Interviewer: How can an antibody grip a surface where acidic and basic side chains lie among hydrophobic groups and exposed backbone? That is the problem at this site on a FAS1 domain-containing protein from Betaproteobacteria.

The target is: MNTPDNDIVVNAANSPHFTTYSNALRAAGLESAYKGTGPFTVFAPTNDAFEKLPDGALNALLKDKAKLASVLNFHATRGAIYASEMRSHELPSLQGEALAITRSGTDLDTGFSVNGANGSKKEIEASNGIIHGIDTVMMPKG

The starting antibody Fv is: VH: EVQLVESGGGLVQPGGSLRLSCAASGFTFSEYSMNWVRQAPGKGLEWVGFIRPSTKFITTEYSTSVKGRFTISRDNSKNTLYLQMNSLRAEDTAVYYCARADGWQVFDFWGQGTLVTVSS VL: DIQMTQSPSSLSASVGDRVTITCRASSSVNYLHWYQQKPGKAPKLLIYDASSLASGVPSRFSGSGSGTDYTLTISSLQPEDFATYYCQQGDKYTATFGQGTKLEIK

Computed backbone of the complex, before any changes:
């Protein structure tokens, strides 16, 4: 059950949209980190977002714990950021590389993007942060 | 259609208290920061304060003119924003507007306001 | 605290005129917005982030500027533009309005 009293890890695991993301957190050994105090904002790829990866890419990532952890930390930043509070600017990711937020209007229906990945309006408030669904897996350069 | 409707204004003596309400509809209230903005008769707009969207990460801020006397709260289950005004002064006389914020304090929708008169 | 000063405080102009209103911040700001308020009505957002038009706002309205100096321009004044105009800076948590500019039609 998704509730504001549950942490990011529990809420992701209980969501039908983030089962791949939840499995990835476990495979990377990051569950304890994302159960921390926070607050965190995570831009979690939906299951559909993971399906857009080239054939075999997800499996290769799941077998490389260090690279998977880097990719997952690239999807997170410190602080609790609601969708309506986003504006065009850069944020540091937990991985280190920047997340470029883009907003094109003042209505939630216009949405946001992060490094070109579009927000899916699947926002979940958690005890230690906020989950925003995105439609594409972001890959860090380094 | 986004609607914001303020209520609770009226005549109050200096030193008194009053609670304003703002009923929201037509949008997901819990996802937006909300603000109070006031306007004394014949004067300009003055920002009063703000409250974040939240059940867990509540943040409020106030203008220096009202800090310590006014408290902003919200009830997301009732789609309602509140302004508790204490220790009221004559200079608090104004129309009080409820405003929705998007981005960083872009006030994209406003209510029609409720008049507060502080007079002995 | 950042103070916002608008110029002029009031002006008169004719239908069809090009009108310019300025807003100066006491220190550099990143995000400036403009509002229109008609008598007895709530303010209405015109321009956000210095130059972006709000939904439904006619293209005769435009905004420009950066740092401390910002401008609202009406390229061809219409009778319905008779109003008071406010600039407003905002950061993540706070906001400050200019004192307003009253636009009257000759």
């Amino acid at each position: 059950m998704n509730t504001p009293d549950n942490d990011i890890v529990v809420n992701a695991a209980n969501s039908p949209h983030f089962t791949t993301y939840s499995n990835a957190l476990r495979a990377a050994g990051l569950e304890s980190a994302y159960k921390g105090t926070g607050p965190f904002t995570v831009f979690a790829p939906t299951n559909d977002a993971f399906e857009k990866l080239p054939d075999g890419a997800l499996n290769a990532l799941l077998k490389d714990k260090a690279k998977l952890a880097s990719v997952l930390n690239f999807h997170a930043t410190r602080g609790a950021i609601y969708a309506s509070e986003m504006r065009s600017h850069e944020l540091p990711s937990l991985q280190g590389e920047a997340l470029a937020i883009t907003r094109s209007g003042t209505d939630l229906d216009t949405g946001f993007s992060v490094n070109g990945a579009n927000g899916s309006k699947k926002e979940i408030e958690a005890s230690n942060g906020i989950i925003h669904g995105i439609d594409t897996v972001m890959m860090p350069k380094g | 259609e986004v609607q914001l409707v303020e209520s609770g204004g009226g005549l109050v003596q200096p030193g008194g208290s009053l609670r304003l309400s703002c009923a929201a509809s037509g949008f997901t209230f819990s996802e937006y920061s909300m603000n109070w903005v006031r306007q004394a008769p014949g004067k300009g707009l003055e920002w009063v304060g703000f409250i974040r969207p939240s059940t867990k990460f509540i943040t409020t801020e106030y203008s220096t003119s009202v800090k310590g006397r006014f408290t902003i709260s919200r009830d997301n289950s009732k789609n309602t924003l509140y302004l508790q005004m204490n220790s009221l002064r004559a200079e608090d006389t104004a129309v009080y507007y409820c405003a929705r914020a998007d981005g960083w304090q872009v006030f994209d929708f406003w209510g029609q306001g409720t008049l507060v008169t502080v007079s002995s | 605290d950042i103070q916002m000063t608008q110029s002029p405080s009031s002006l008169s102009a004719s239908v069809g005129d090009r009108v310019t209103i300025t807003c100066r911040a006491s220190s550099s700001v990143n995000y400036l917005h403009w509002y229109q308020q008609k008598p007895g009505k709530a303010p209405k957002l015109l321009i956000y982030d210095a130059s972006s038009l709000a939904s439904g706002v006619p293209s005769r309205f435009s905004g420009s500027g950066s740092g401390t100096d910002y401008t609202l321009t009406i390229s061809s004044l219409q009778p319905e533009d008779f109003a008071t105009y406010y600039c407003q800076q905002g950061d993540k948590y706070t906001a400050t309005f200019g004192q307003g500019t009253k636009l009257e039609i000759k």

Designer: Structures and outcomes here are computational, with a prediction rather than an assay behind each verdict. HC and LC mark the binder's heavy and light chains; unmarked residues are the target's. Numbering is sequential along each chain.

Interviewer: Take HC E to K at position 31 and D to F at 102. The glutamate hydrogen-bonds to S84 through its backbone and sits near E123; the aspartate pairs with R103 and bonds to D107's backbone. How does this variant bind?

Designer: More tightly, by prediction, so it becomes the parent, our running best. HC K31 keeps the S84 bond and meets L108, while HC F102 rests against T106. Relieved charge repulsion may help, but neither mutation is isolated.

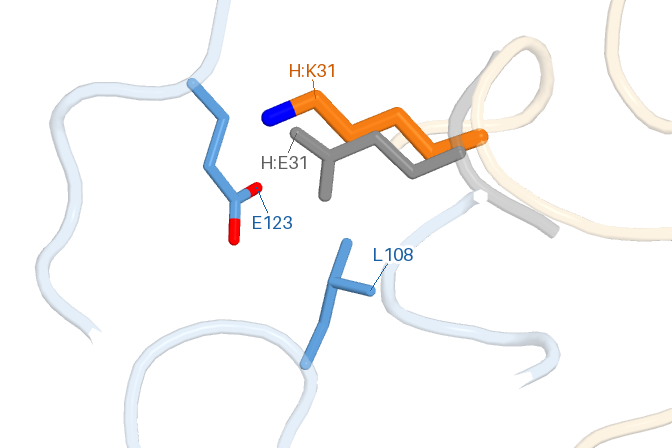
HC E to K at position 31 near L108 and E123, with the old side chain gray, the new orange and target residues blue. Dashes in these pictures mark polar contacts in a single prediction; the text counts only contacts that most of the models share.

Interviewer: HC T to V at position 55 replaces a threonine with no steady contact in this parent. Stronger, weaker or no change?

Designer: No predicted change, so the parent stays. The valine only grazes E125, apparently adding little.

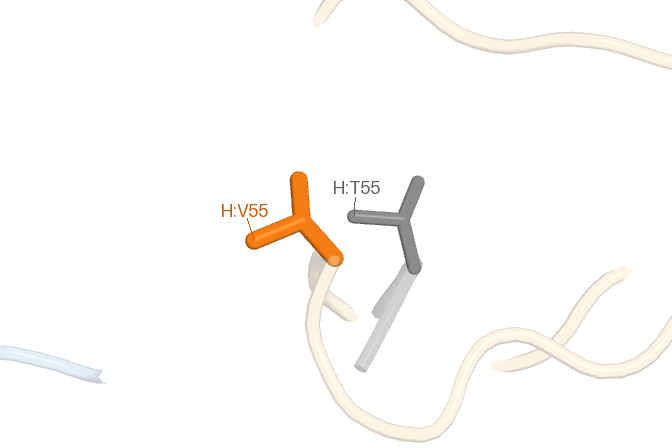
HC T to V at position 55, with no target residue close enough to draw.

Interviewer: Consider HC Y to L at position 32, HC F to L at 57 and LC Y to F at 48. HC Y32 lies against S84 and L108, HC F57 covers P39, A80, N128 and G129, and LC Y48 brushes G105. Is affinity intact?

Designer: No, predicted affinity drops sharply. No reliable pose emerges, so blaming the lost HC rings is only a guess.

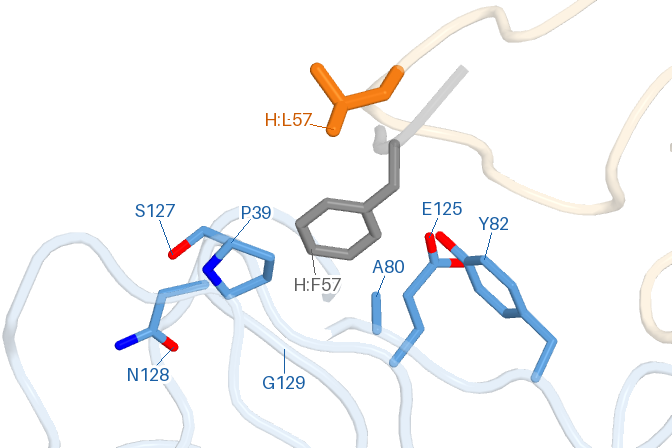
HC F to L at position 57, with P39, A80, Y82, N128 and G129.

Interviewer: Does binding survive HC F to E at position 57 alone, replacing the ring on that same patch?

Designer: It weakens in the prediction. The glutamate merely skims P39, A80 and Y82. A carboxylate probably cannot replace a broad nonpolar face here.

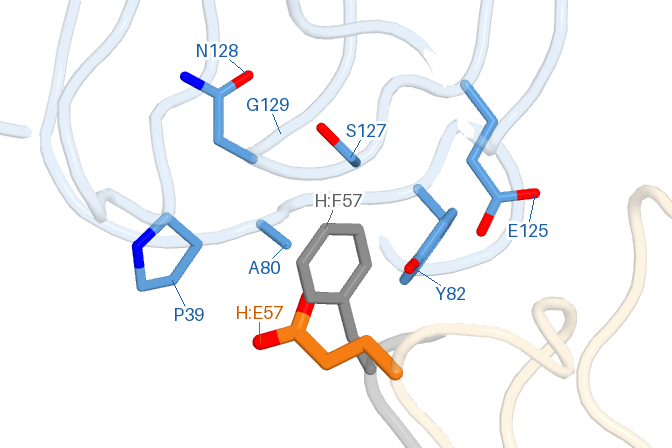
HC F to E at position 57, with P39, A80, Y82, N128 and G129.

Interviewer: Now HC K to L at position 31, HC F to Y at 102 and LC Y to F at 31. The lysine touches S84 and L108, the phenylalanine T106, and the tyrosine R87. A weaker or stronger partner?

Designer: Far weaker, as modelled. HC L31 loses L108, yet HC Y102 adds contacts with R103 and G105, and LC F31 still meets R87. The contacts don't explain so large a fall.

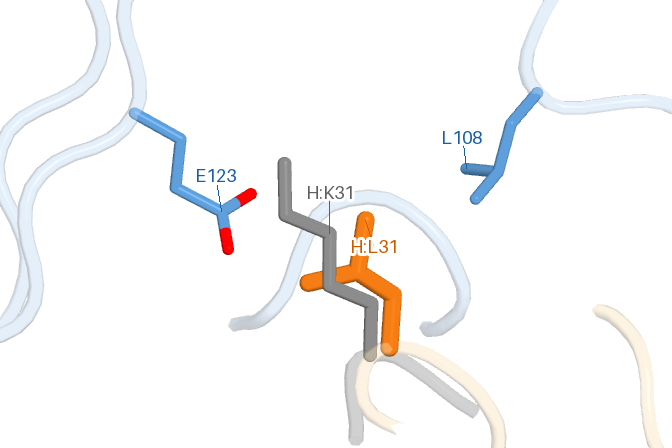
HC K to L at position 31, with L108 and E123.

Interviewer: Try HC F to A at position 102, HC W to S at 104 and LC K to P at 92. The two rings touch T106 and R87 respectively; the lysine has no steady partner. What is the consequence?

Designer: Enhanced predicted binding, and this becomes the parent. The smaller HC residues keep those contacts, and LC P92 joins in against R87. HC V106, HC D108 and LC Y48 all gain contact with T106. Less bulk may let the surfaces settle closer, though the three mutations can't be separated.

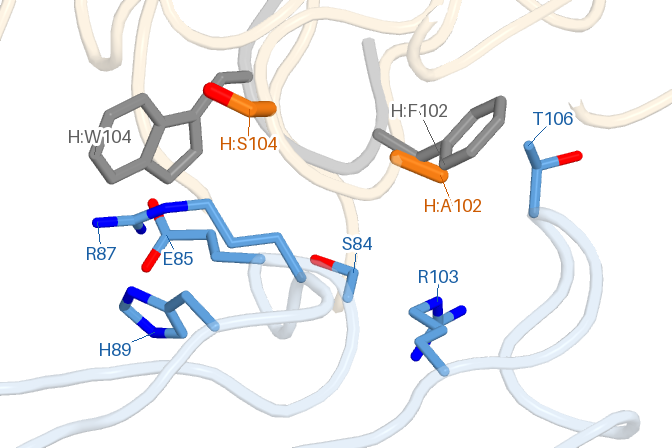
HC F to A at position 102 and W to S at 104, with R87, H89, R103 and T106.

Interviewer: Next come HC K to E at position 31, HC A to G at 102 and LC Y to S at 31. The lysine contacts S84 and L108, the alanine T106, and the tyrosine both touches and hydrogen-bonds R87. How does binding compare?

Designer: It is predicted to be much weaker than the parent's. HC E31 pairs with K122 but approaches acidic D109, the other two barely reach the target, and HC G103 loses its backbone bond to S84. Repulsion and lost packing may both contribute.

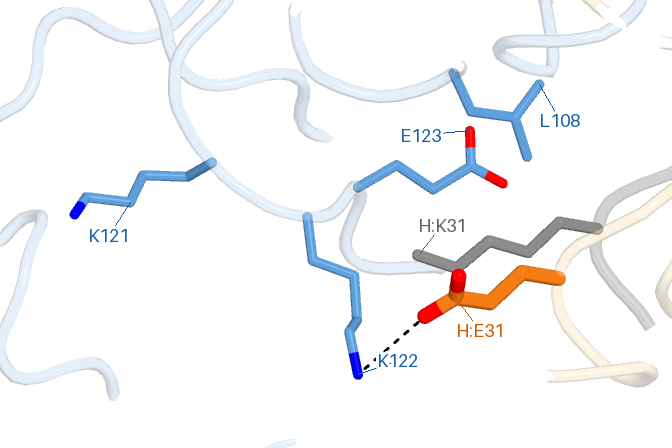
HC K to E at position 31, with L108, K121, K122 and E123.

Interviewer: How would you classify HC Y to T at position 32, HC R to L at 100 and LC Y to L at 31? HC Y32 engages S84, D107 and L108, HC R100 grazes T106, and LC Y31 holds R87.

Designer: As a far weaker predicted binder. Its placement is too uncertain to read contacts, though losing two interface tyrosines is a plausible cause.

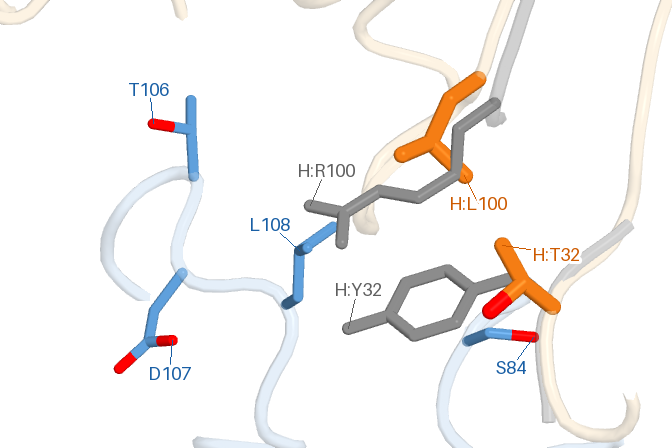
HC Y to T at position 32 and R to L at 100, with S84, T106, D107 and L108.

Interviewer: In CDR-H2, take HC S to T at position 54 and F to V at 57. The serine hydrogen-bonds Y82 and E125, and the ring covers the patch around A80. Is affinity preserved?

Designer: No, computed affinity falls steeply. HC T54 touches Y82 without either hydrogen bond, and HC V57 has no lasting contact. Valine is probably too short to reach the patch, though both mutations may contribute.

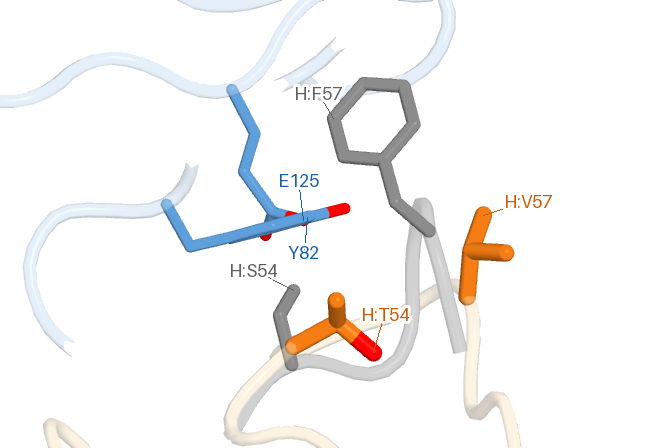
HC F to V at position 57 and S to T at 54, with Y82 and E125 and the old binder laid onto the new pose.

Interviewer: On HC, take Y to S at position 32, R to M at 52 and S to N at 54. The tyrosine engages S84, D107 and L108. The arginine bonds to A80's backbone, lies on Y82 and pairs with E85; the serine bonds Y82 and E125. Does binding hold up?

Designer: No, it weakens greatly in the prediction, with no dependable pose. Removing the charge that pairs with E85 is one possible reason among several.

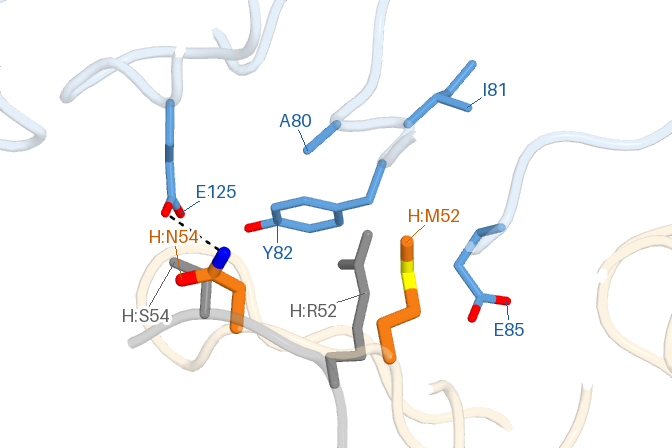
HC R to M at position 52 and S to N at 54, with A80, Y82, E85 and E125.

Interviewer: What about HC R to K at position 52 and G to Q at 103? The arginine has those same partners, and the glycine bonds backbone to backbone with S84. Weaker or stronger?

Designer: Much weaker, the prediction suggests. HC K52 keeps A80 and E85 but loses Y82. HC Q103 keeps S84 and reaches R103 and G105, while HC S104 leaves R87. Arginine's flat end may suit Y82 better, or glutamine may shift the loop.

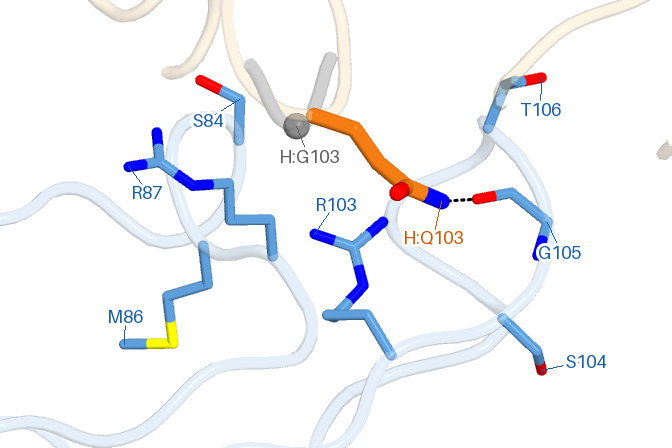
HC G to Q at position 103, with S84, R87, R103 and G105.

Interviewer: HC S to G at position 54 removes the side chain that bonds Y82 and E125. How would you sum up the effect?

Designer: Improved predicted binding, so this is the new parent. The glycine hardly touches either residue, but its neighbours gain backbone hydrogen bonds, HC P53 to Y82 and HC T55 to E125. HC P53 also settles against E85. Glycine's small size and flexibility probably let the loop fit more closely.

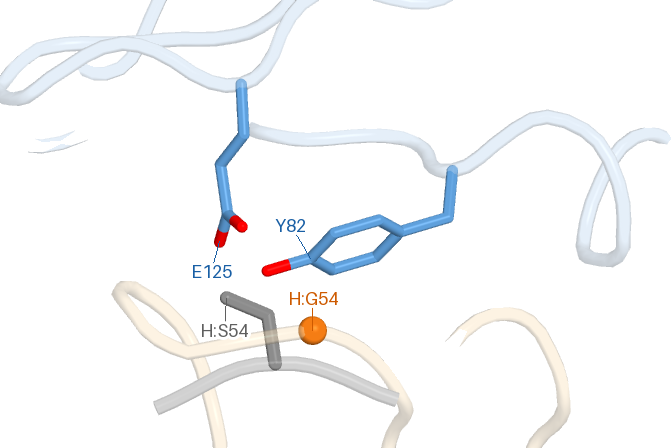
HC S to G at position 54, with Y82 and E125.

Interviewer: LC A to Q at position 54 lengthens a CDR-L2 residue with no regular target partner. How does this variant bind?

Designer: About as the parent does, by prediction, so it is not carried forward. The glutamine just brushes T106, likely too lightly to matter.

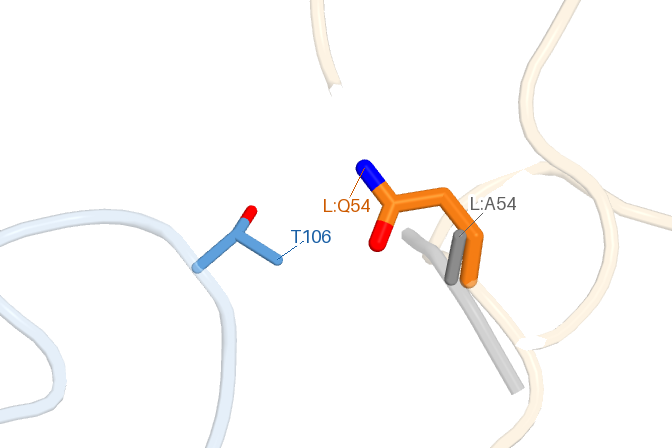
LC A to Q at position 54, with T106.

Interviewer: Combine LC A to Q at position 54 with HC S to Y at 104, where the serine lies against R87. Which category is that?

Designer: A weaker predicted binder. The tyrosine meets R87, but LC Y31 loses its hydrogen bond to that arginine and LC P92 loses contact with it. Since the glutamine alone is neutral, the bulky ring is the likely cause, perhaps crowding out the LC.

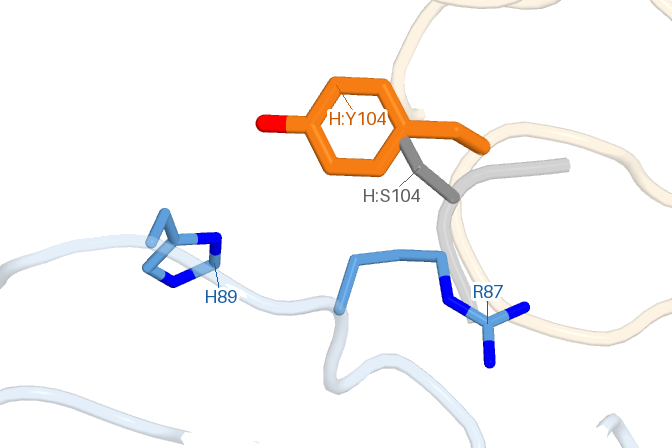
HC S to Y at position 104, with R87 and H89.

Interviewer: Consider HC K to E at position 31, G to S at 54 and T to P at 55. In this parent the lysine contacts S84 and L108 and pairs with D109, the glycine skims Y82 and E125, and the threonine bonds E125 through backbone and side chain. Is affinity intact?

Designer: No, modelled affinity drops a long way. HC E31 sits near the like-charged E123. HC S54 bonds E125, but the backbone bonds from HC positions 53, 55 and 56 disappear. Proline has no amide hydrogen to donate, so both a disrupted loop and repulsion are plausible.

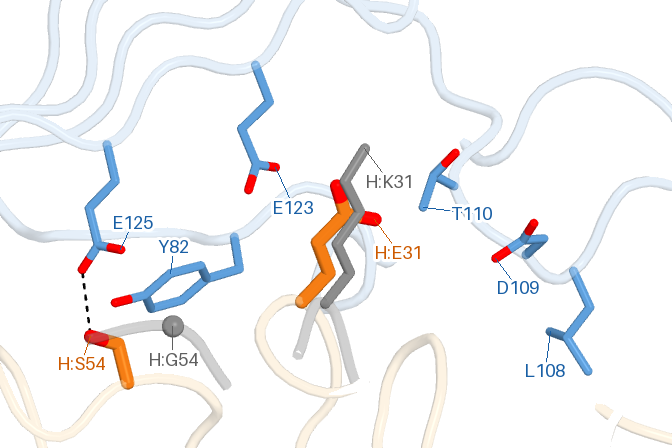
HC K to E at position 31 and G to S at 54, with Y82, L108, D109, E123 and E125.

Interviewer: Now HC F to M at position 57, LC Y to F at 48 and LC P to L at 92. HC F57 covers its patch, now including Y82 and I130, LC Y48 bonds G105's backbone, and LC P92 touches R87. Does binding survive?

Designer: It is expected to weaken, so the parent stays. HC M57 keeps only A80, G129 and I130. LC F48 lies along S104 to T106 without the hydrogen bond, and LC L92 moves to E85. Any of these changes could contribute.

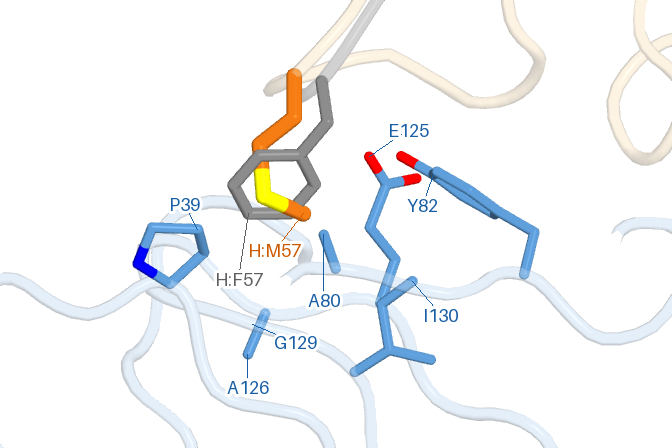
HC F to M at position 57, with P39, A80, Y82, G129 and I130.

Interviewer: Which design is best overall?

Designer: The one carrying HC E to K at position 31, S to G at 54, D to A at 102 and W to S at 104, plus LC K to P at 92. Its predicted binding is far better than the starting antibody's, with a confidently modelled interface.

Its sequence is: VH: EVQLVESGGGLVQPGGSLRLSCAASGFTFSKYSMNWVRQAPGKGLEWVGFIRPGTKFITTEYSTSVKGRFTISRDNSKNTLYLQMNSLRAEDTAVYYCARAAGSQVFDFWGQGTLVTVSS VL: DIQMTQSPSSLSASVGDRVTITCRASSSVNYLHWYQQKPGKAPKLLIYDASSLASGVPSRFSGSGSGTDYTLTISSLQPEDFATYYCQQGDPYTATFGQGTKLEIK

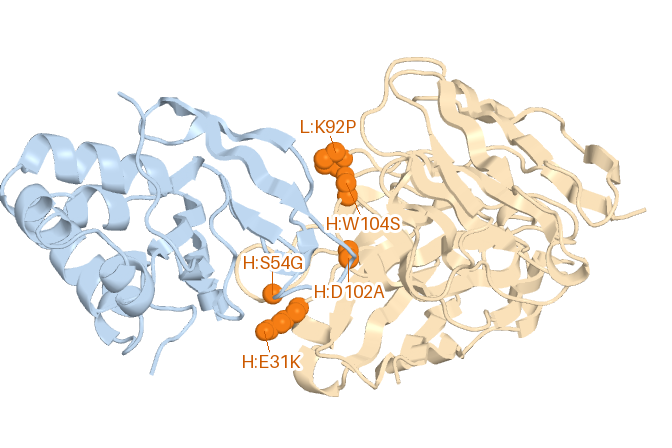
The whole final complex, with the target pale blue, the binder pale orange and side chains that differ from the start as orange spheres.

Interviewer: What does this target want from a binder?

Designer: The predictions favor a close-fitting CDR-H2: phenylalanine at HC 57 over the patch around P39, A80 and G129, arginine at HC 52 against Y82 and E85, and glycine at HC 54 with neighbouring backbone bonded to Y82 and E125. They also favor lysine at HC 31 near D109, tyrosine at HC 32 on S84 and L108, small residues at HC 102 to 104, and LC Y31 and LC P92 against R87. Many of these preferences rest on combined mutations, so they are less certain individually.

They argue against acidic residues at HC 31 or 57, proline at HC 55, bulk at HC 103 or 104, and trading the aromatic rings at HC 32, HC 57 and LC 31 for smaller side chains.